The starting design is a nanobody that lays its CDR3 along a strand of the target, a muconolactone isomerase domain-containing protein from Dehalococcoidia.

Target sequence: MKYFASGKQTVYPEDYKTKVEFLRKSQEWLKRKEAEGIVESAYSFTAGGGFIVFDVSSHNELVENLIDFPMYCLCEFTVQPLVTFHDNADFIINEFRKCGAYREENPDEYLSHCVYA

Starting nanobody: QVQLVESGGGSVQAGGSLRLSCAASGNTFNIYMMGWFRQGPGKEREGVASITIRRGNTYYTDSVKGRFTISQDNAKNTIYLQMNSLKPEDTAMYFCAGHVETPLGGGTFTFKRYWGRGTQVTVSS

Here is the predicted structure of the unmutated complex.
Amino acid sequence: MKYFASGKQTVYPEDYKTKVEFLRKSQEWLKRKEAEGIVESAYSFTAGGGFIVFDVSSHNELVENLIDFPMYCLCEFTVQPLVTFHDNADFIINEFRKCGAYREENPDEYLSHCVYA
Amino acid sequence: QVQLVESGGGSVQAGGSLRLSCAASGNTFNIYMMGWFRQGPGKEREGVASITIRRGNTYYTDSVKGRFTISQDNAKNTIYLQMNSLKPEDTAMYFCAGHVETPLGGGTFTFKRYWGRGTQVTVSS
């Protein structure tokens, strides 16, 4: 299961040694989590904040790894589940088939009573 | 919402001890981490110690390792900070923080931090 965790810092240490320590610990965390296959990617926005894409097996595994992030205590996050474009497209096409809105034999035929949403 | 209430602050001479408490109330089911921050005069708020609620993993800033101990009583939704060998540099307002997961619908959720109002710790030389 993939999760898009976007966040921004809401507590700012004034001391530059502390700022550097958090950043370096976060770099070490990221390298480790990428090597473990837990973090797929992470990026900063140029305007501030950033995101982490997690690849984990459960909600609990997501939470355990997110709270382990060194800057977690300085940040607030919004987390959204992800699917690939291809998997989402295949799911949607299959839902059309199940409700009869799409048939391979007659691709232009629609059942008037089928509402896919 | 979650409400956090600190207690146990006060004045003590250097080398003394204090024990802070922070009780969480309200919608406490989705608190995954609690911790202590402090803010001294003219300084920014810094992290002191934190604890993961389910596993009990603890984290400390370097300046308090070996002197401060964070612990929890999950039956009371309460964390504690035992502060030993206090130094004048430990003088600060101490804030409890709780990190709460809140569902927004559609599989989206947030992790937001809630603050207590703080308790003053003053260490005289």

Residues are numbered sequentially along each chain, not by an antibody scheme. Binder F109 and F111 form backbone hydrogen bonds with target V79 and F77, while their rings rest against nearby helical residues. CDR1 and CDR2 meet the helical surface around target V63, E64 and I67, and the framework reaches target loop residues V11 and E14. Nothing here has been measured: the structures and all effects on binding are a model's predictions. Each design mutates the best so far, called the incumbent.

## Design 1: positions 54 and 107

The mutations are R to Y at position 54, in CDR2, and G to F at position 107, in CDR3. The arginine grazes target N60, and the glycine target V79 and P81. The pair is predicted to weaken binding. No reliable pose emerges to show which ring is responsible.

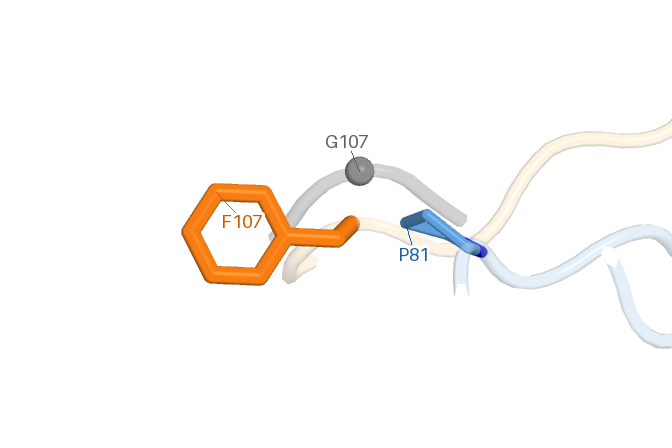
G to F at position 107 near target P81, with the old residue gray, the new orange and the target blue. In every panel, a dashed line is a polar contact in that particular model; some don't hold up in repeat predictions, and the text doesn't count them.

## Design 2: position 32

Y to D at position 32 replaces a CDR1 ring resting on target V63. The design scores above the start and becomes the incumbent. The aspartate touches target I67 and hydrogen-bonds to target Y72, while binder Y59 gains contact with target F22. A small hydrogen-bond acceptor may suit this spot better than a bulky ring.

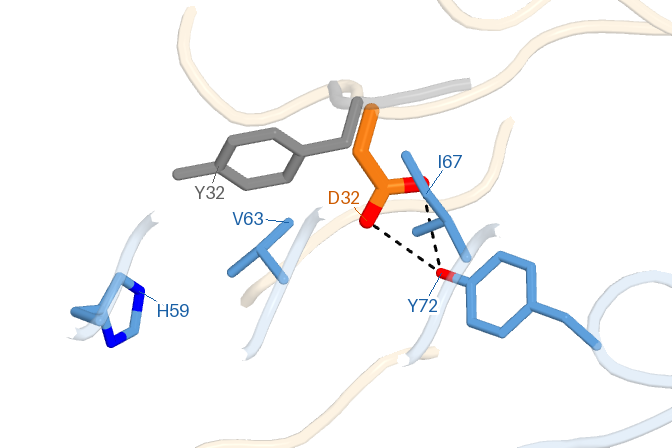
Y to D at position 32, with target H59, V63, I67 and Y72.

## Design 3: positions 59 and 113

Y to F at position 59, in CDR2, accompanies R to F at position 113, in CDR3. The tyrosine touches target F22; the arginine hydrogen-bonds to target T10, C73 and E76. By the model, this design is far less likely to bind, and its placement is uncertain. Losing the arginine's polar side chain is a plausible cause, though neither mutation is tested alone.

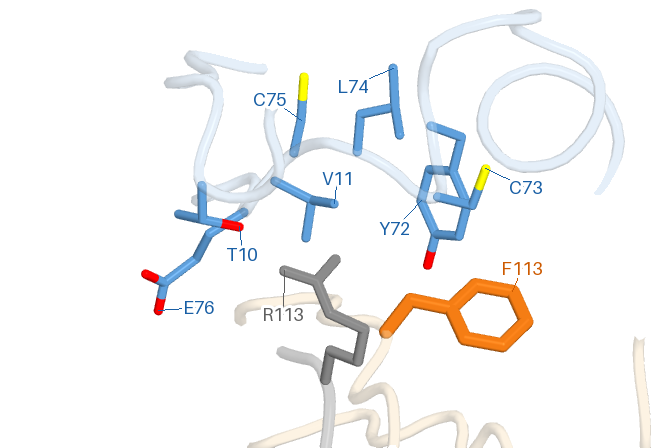
R to F at position 113, with target T10, C73 and E76.

## Design 4: position 55

R to Y at position 55 replaces a CDR2 residue salt-bridged to target E64. This is expected to reduce affinity. The tyrosine still lies against the glutamate but offers no positive charge, suggesting that charge pairing matters beyond mere contact.

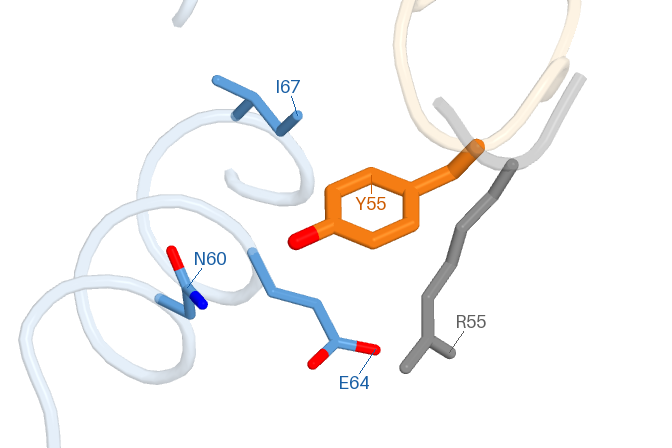
R to Y at position 55, with target N60, E64 and I67.

## Design 5: positions 109 and 110

CDR3 receives F to Y at position 109 and T to E at position 110. The phenylalanine contacts target H59, L62 and V79, and the threonine target T78. Together they are predicted to strengthen binding, and both carry forward. The tyrosine keeps its backbone bond but packs against only target H59, the glutamate just brushes target F77 and T78, and binder D32 settles against target Y72. These mostly thinner contacts do not readily explain the gain.

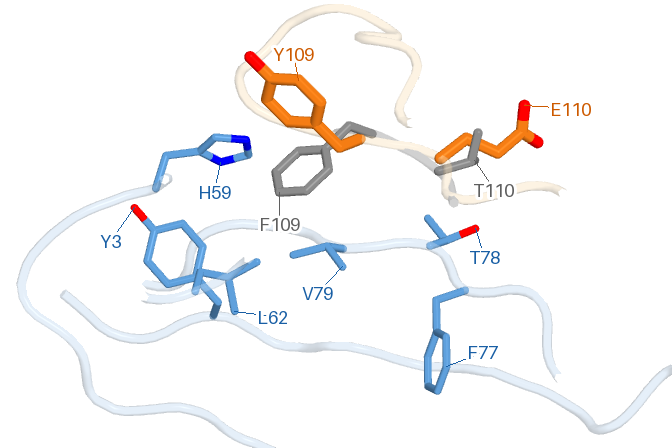
F to Y at position 109 and T to E at position 110, with target H59, T78 and V79.

## Design 6: position 111

F to I at position 111 replaces a ring nestled among target V63, L66, Y72, F77 and V79. The design scores about level with the incumbent, which stays. The isoleucine retains only target F77, and binder D32 loses target Y72. In possible compensation, binder H99 hydrogen-bonds to the backbone of target C75, and binder Y109 leans on target V79.

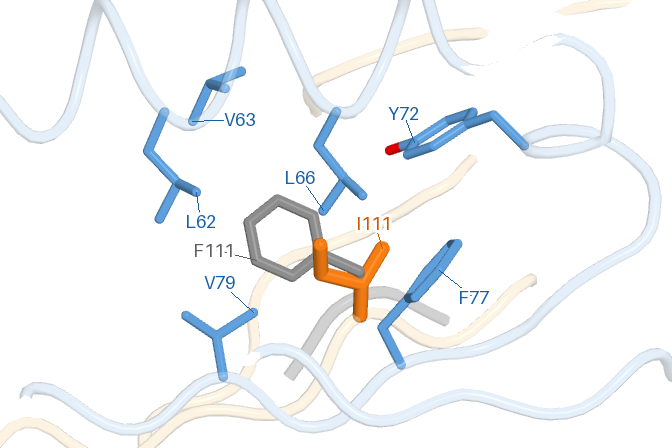
F to I at position 111, with target V63, L66, Y72, F77 and V79.

## Design 7: positions 32 and 113

D to K at position 32 joins R to K at position 113. The aspartate contacts target I67 and Y72; the arginine bonds to target T10, C73 and E76. Predicted binding is essentially unchanged, and neither is kept. Binder K32 meets target V63, binder K113 bonds to target T10, C75 and E76, and binder R54 gains a salt bridge to target E64. Lysine seems able to cover much of arginine's role, though opposing effects could cancel.

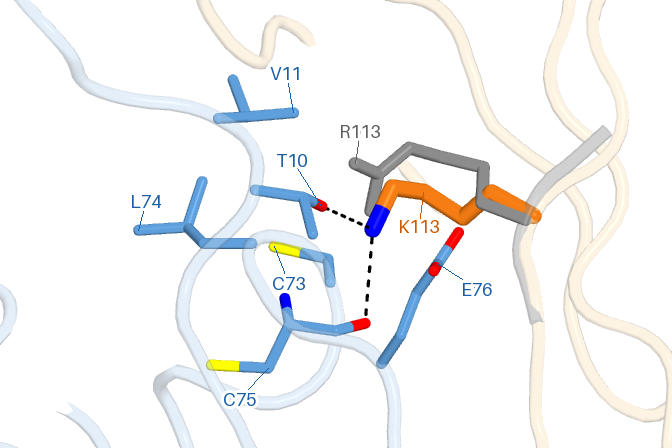
R to K at position 113, with target T10, C73, C75 and E76.

## Design 8: positions 109 and 111

This design combines Y to F at position 109, which rests on target H59, with F to L at position 111, which spans the hydrophobic patch around target F77. It is expected neither to help nor to hurt, so the incumbent remains. Binder F109 adds packing with target L62, V63 and V79, while binder L111 gives up target V63 and V79. The trade may simply be even.

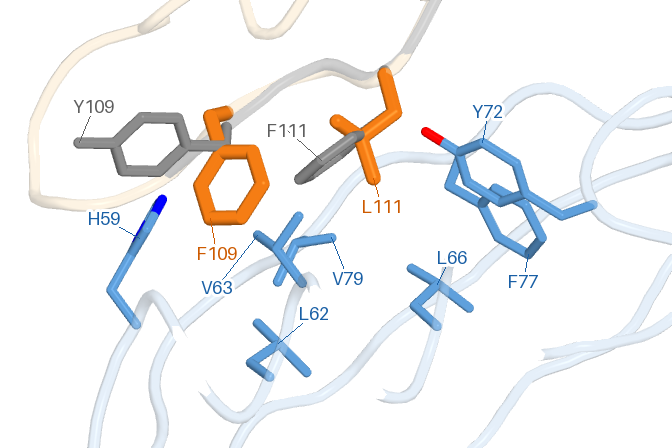
Y to F at position 109 and F to L at position 111, with target L62, V63 and V79.

## Design 9: positions 109 and 113

The mutations are Y to W at position 109, beside target H59, and R to Y at position 113, the partner of target T10, C73 and E76. The design scores far below the incumbent and has no dependable pose. Tryptophan may be too large, but the parallel with design 3 also casts suspicion on an aromatic residue at position 113.

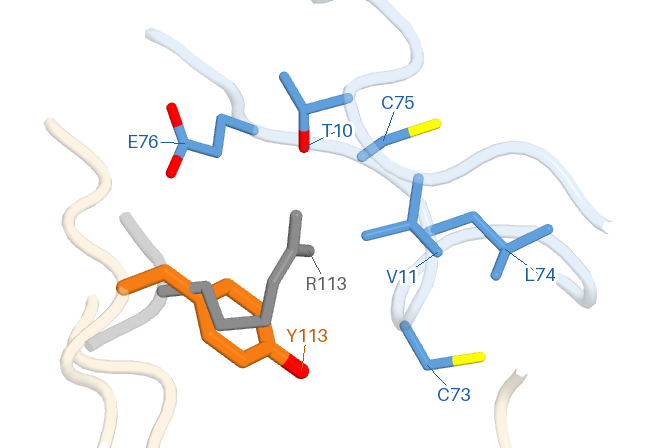
R to Y at position 113, overlaid on the earlier pose, with target T10, C73 and E76.

## Design 10: positions 32 and 109

D to E at position 32 lengthens the acid touching target I67 and Y72, while Y to G at position 109 removes the ring against target H59. Affinity is expected to fall sharply. The model cannot place the binder with confidence. Glycine might cost packing and loosen the paired strand, although the longer acid could contribute.

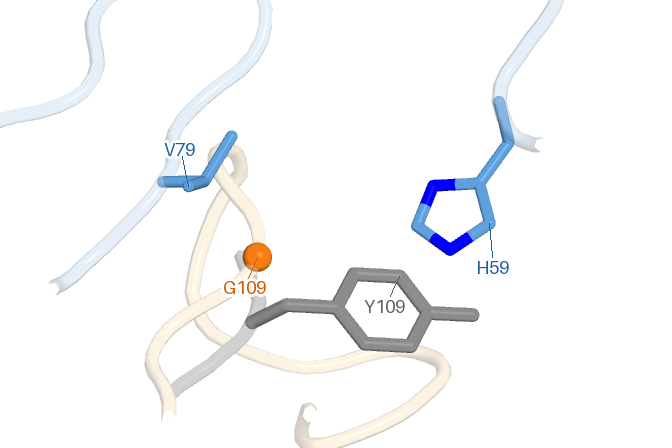
Y to G at position 109, overlaid on the earlier pose, with target H59 and V79.

## Design 11: positions 109 and 111

Y to F at position 109 is paired with F to I at position 111. The old rings lie against target H59 and the patch around target F77, respectively. The design scores far above the incumbent and replaces it.

Binder F109 contacts target H59, L62 and V79, binder I111 contacts target Y72 and F77, and both backbone bonds persist. Binder H99 gains hydrogen bonds to the backbone of target Y72 and C75, while binder D32 trades target Y72 for V63. Each mutation appeared in a design with no net gain (6 and 8), so the benefit seems to depend on their combination, perhaps through better seating of CDR3.

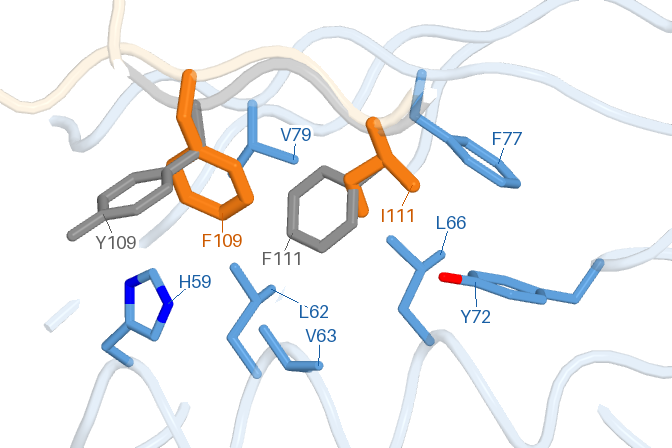
Y to F at position 109 and F to I at position 111, with target H59, L62, Y72, F77 and V79.

## Design 12: position 59

Y to R at position 59 alters a CDR2 residue that now only skims target D68. The mutation is predicted to weaken binding greatly. The arginine makes only glancing contact with target E64 and D68, but binder E44 loses target E14, and binder R55 loses its packing against target E64. The cost may come from a wider shift in the pose.

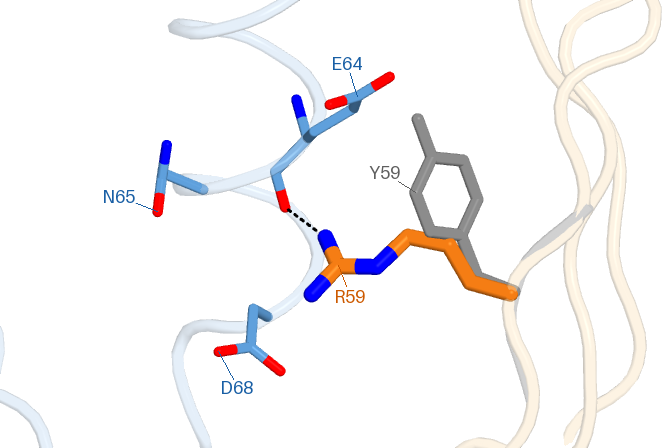
Y to R at position 59, with the old binder overlaid on the new pose beside target E64, N65 and D68.

## Design 13: positions 99 and 111

CDR3 takes H to F at position 99 and I to L at position 111. The histidine bonds to the backbone of target Y72 and C75; the isoleucine touches target Y72 and F77. The pair is expected to hurt considerably. Binder F99 preserves packing with target Y72 and C73 but forms neither hydrogen bond, and binder L111 exchanges target Y72 for L66. The missing bonds are a likely cause, though leucine may share the blame.

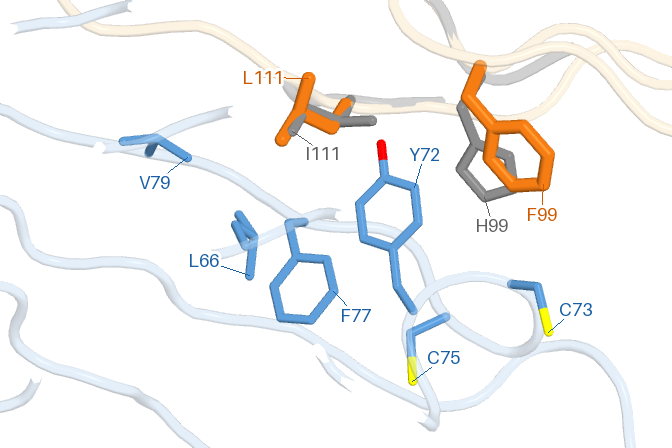
H to F at position 99 and I to L at position 111, with target L66, Y72, C75 and F77.

## Design 14: position 107

G to Y at position 107 adds a ring where the binder lightly touches target V79 and P81. By the model, the design is less likely to bind. The tyrosine does pack against the proline, so contacts alone give no explanation. The loop may need glycine's flexibility, which would also fit design 1.

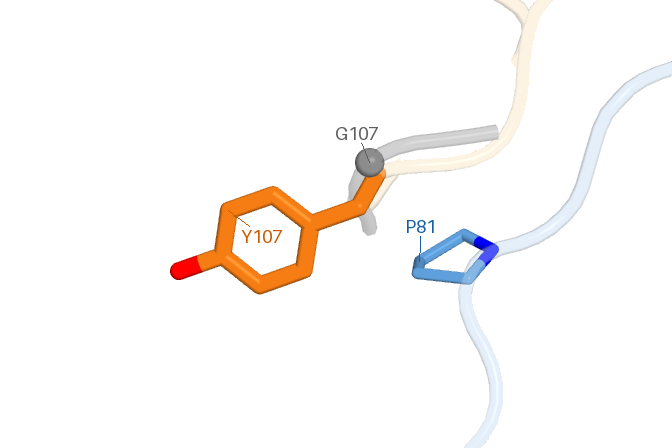
G to Y at position 107, with target P81.

## Design 15: positions 99 and 111

H to K at position 99 comes with I to L at position 111. The histidine engages target Y72, C73 and C75, and the isoleucine target Y72 and F77. The result scores below the incumbent. Lysine keeps both hydrogen bonds but loses target C73, and leucine touches only target F77. Design 13 differs only at position 99 and fares worse, suggesting that a hydrogen-bonding side chain helps there.

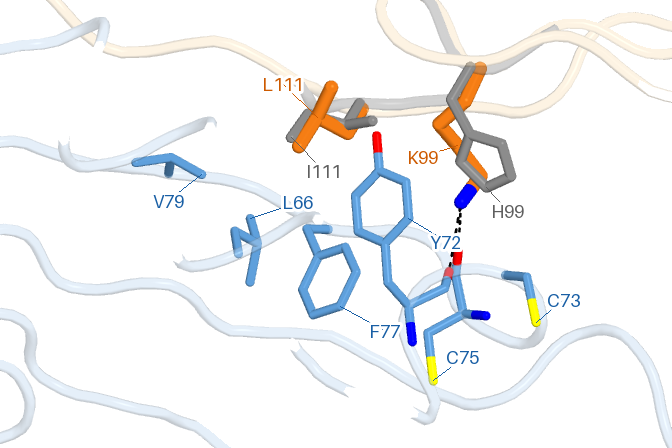
H to K at position 99 and I to L at position 111, with target Y72, C73, C75 and F77.

## Design 16: positions 52 and 111

T to K at position 52 changes a CDR2 contact with target I67, and I to S at position 111 changes one with target Y72 and F77. They are expected to reduce affinity severely, and no trustworthy pose results. Both put more polar groups against hydrophobic surface, so either could be responsible.

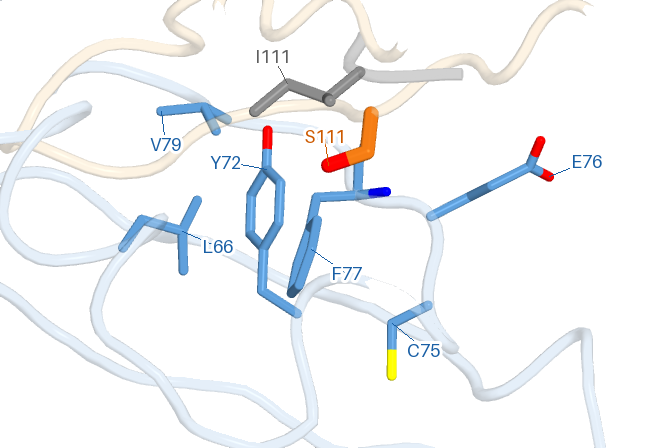
I to S at position 111, overlaid on the earlier pose, with target L66, Y72 and F77.

## What the target favors

Design 11 is the best overall, scoring far above the start with a confidently predicted interface. It carries Y to D at position 32, T to E at position 110 and F to I at position 111.

Final nanobody: QVQLVESGGGSVQAGGSLRLSCAASGNTFNIDMMGWFRQGPGKEREGVASITIRRGNTYYTDSVKGRFTISQDNAKNTIYLQMNSLKPEDTAMYFCAGHVETPLGGGTFEIKRYWGRGTQVTVSS

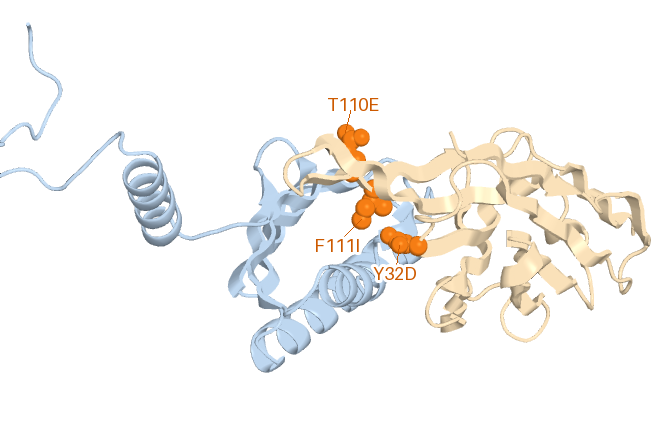
The final complex, with the target pale blue, the binder pale orange and side chains that differ from the start as orange spheres.

The predictions favor a CDR3 whose backbone pairs with target F77 and V79, with binder F109 and I111 together supplying hydrophobic packing. Nearby, they favor hydrogen-bonding side chains: binder H99 for the backbone of target Y72 and C75, and binder R113, or perhaps lysine, for target T10. Against the helix, they prefer a small aspartate at binder position 32 and the positive charge of binder R55 opposite target E64. Binder E110 is retained, but its own contribution is unknown.

Among single binder mutations, the predictions disfavor tyrosine at position 55 or 107 and arginine at 59. Paired mutations argue, less directly, against phenylalanine at 99, phenylalanine or tyrosine at 113, glycine or tryptophan at 109, and lysine at 52 combined with serine at 111.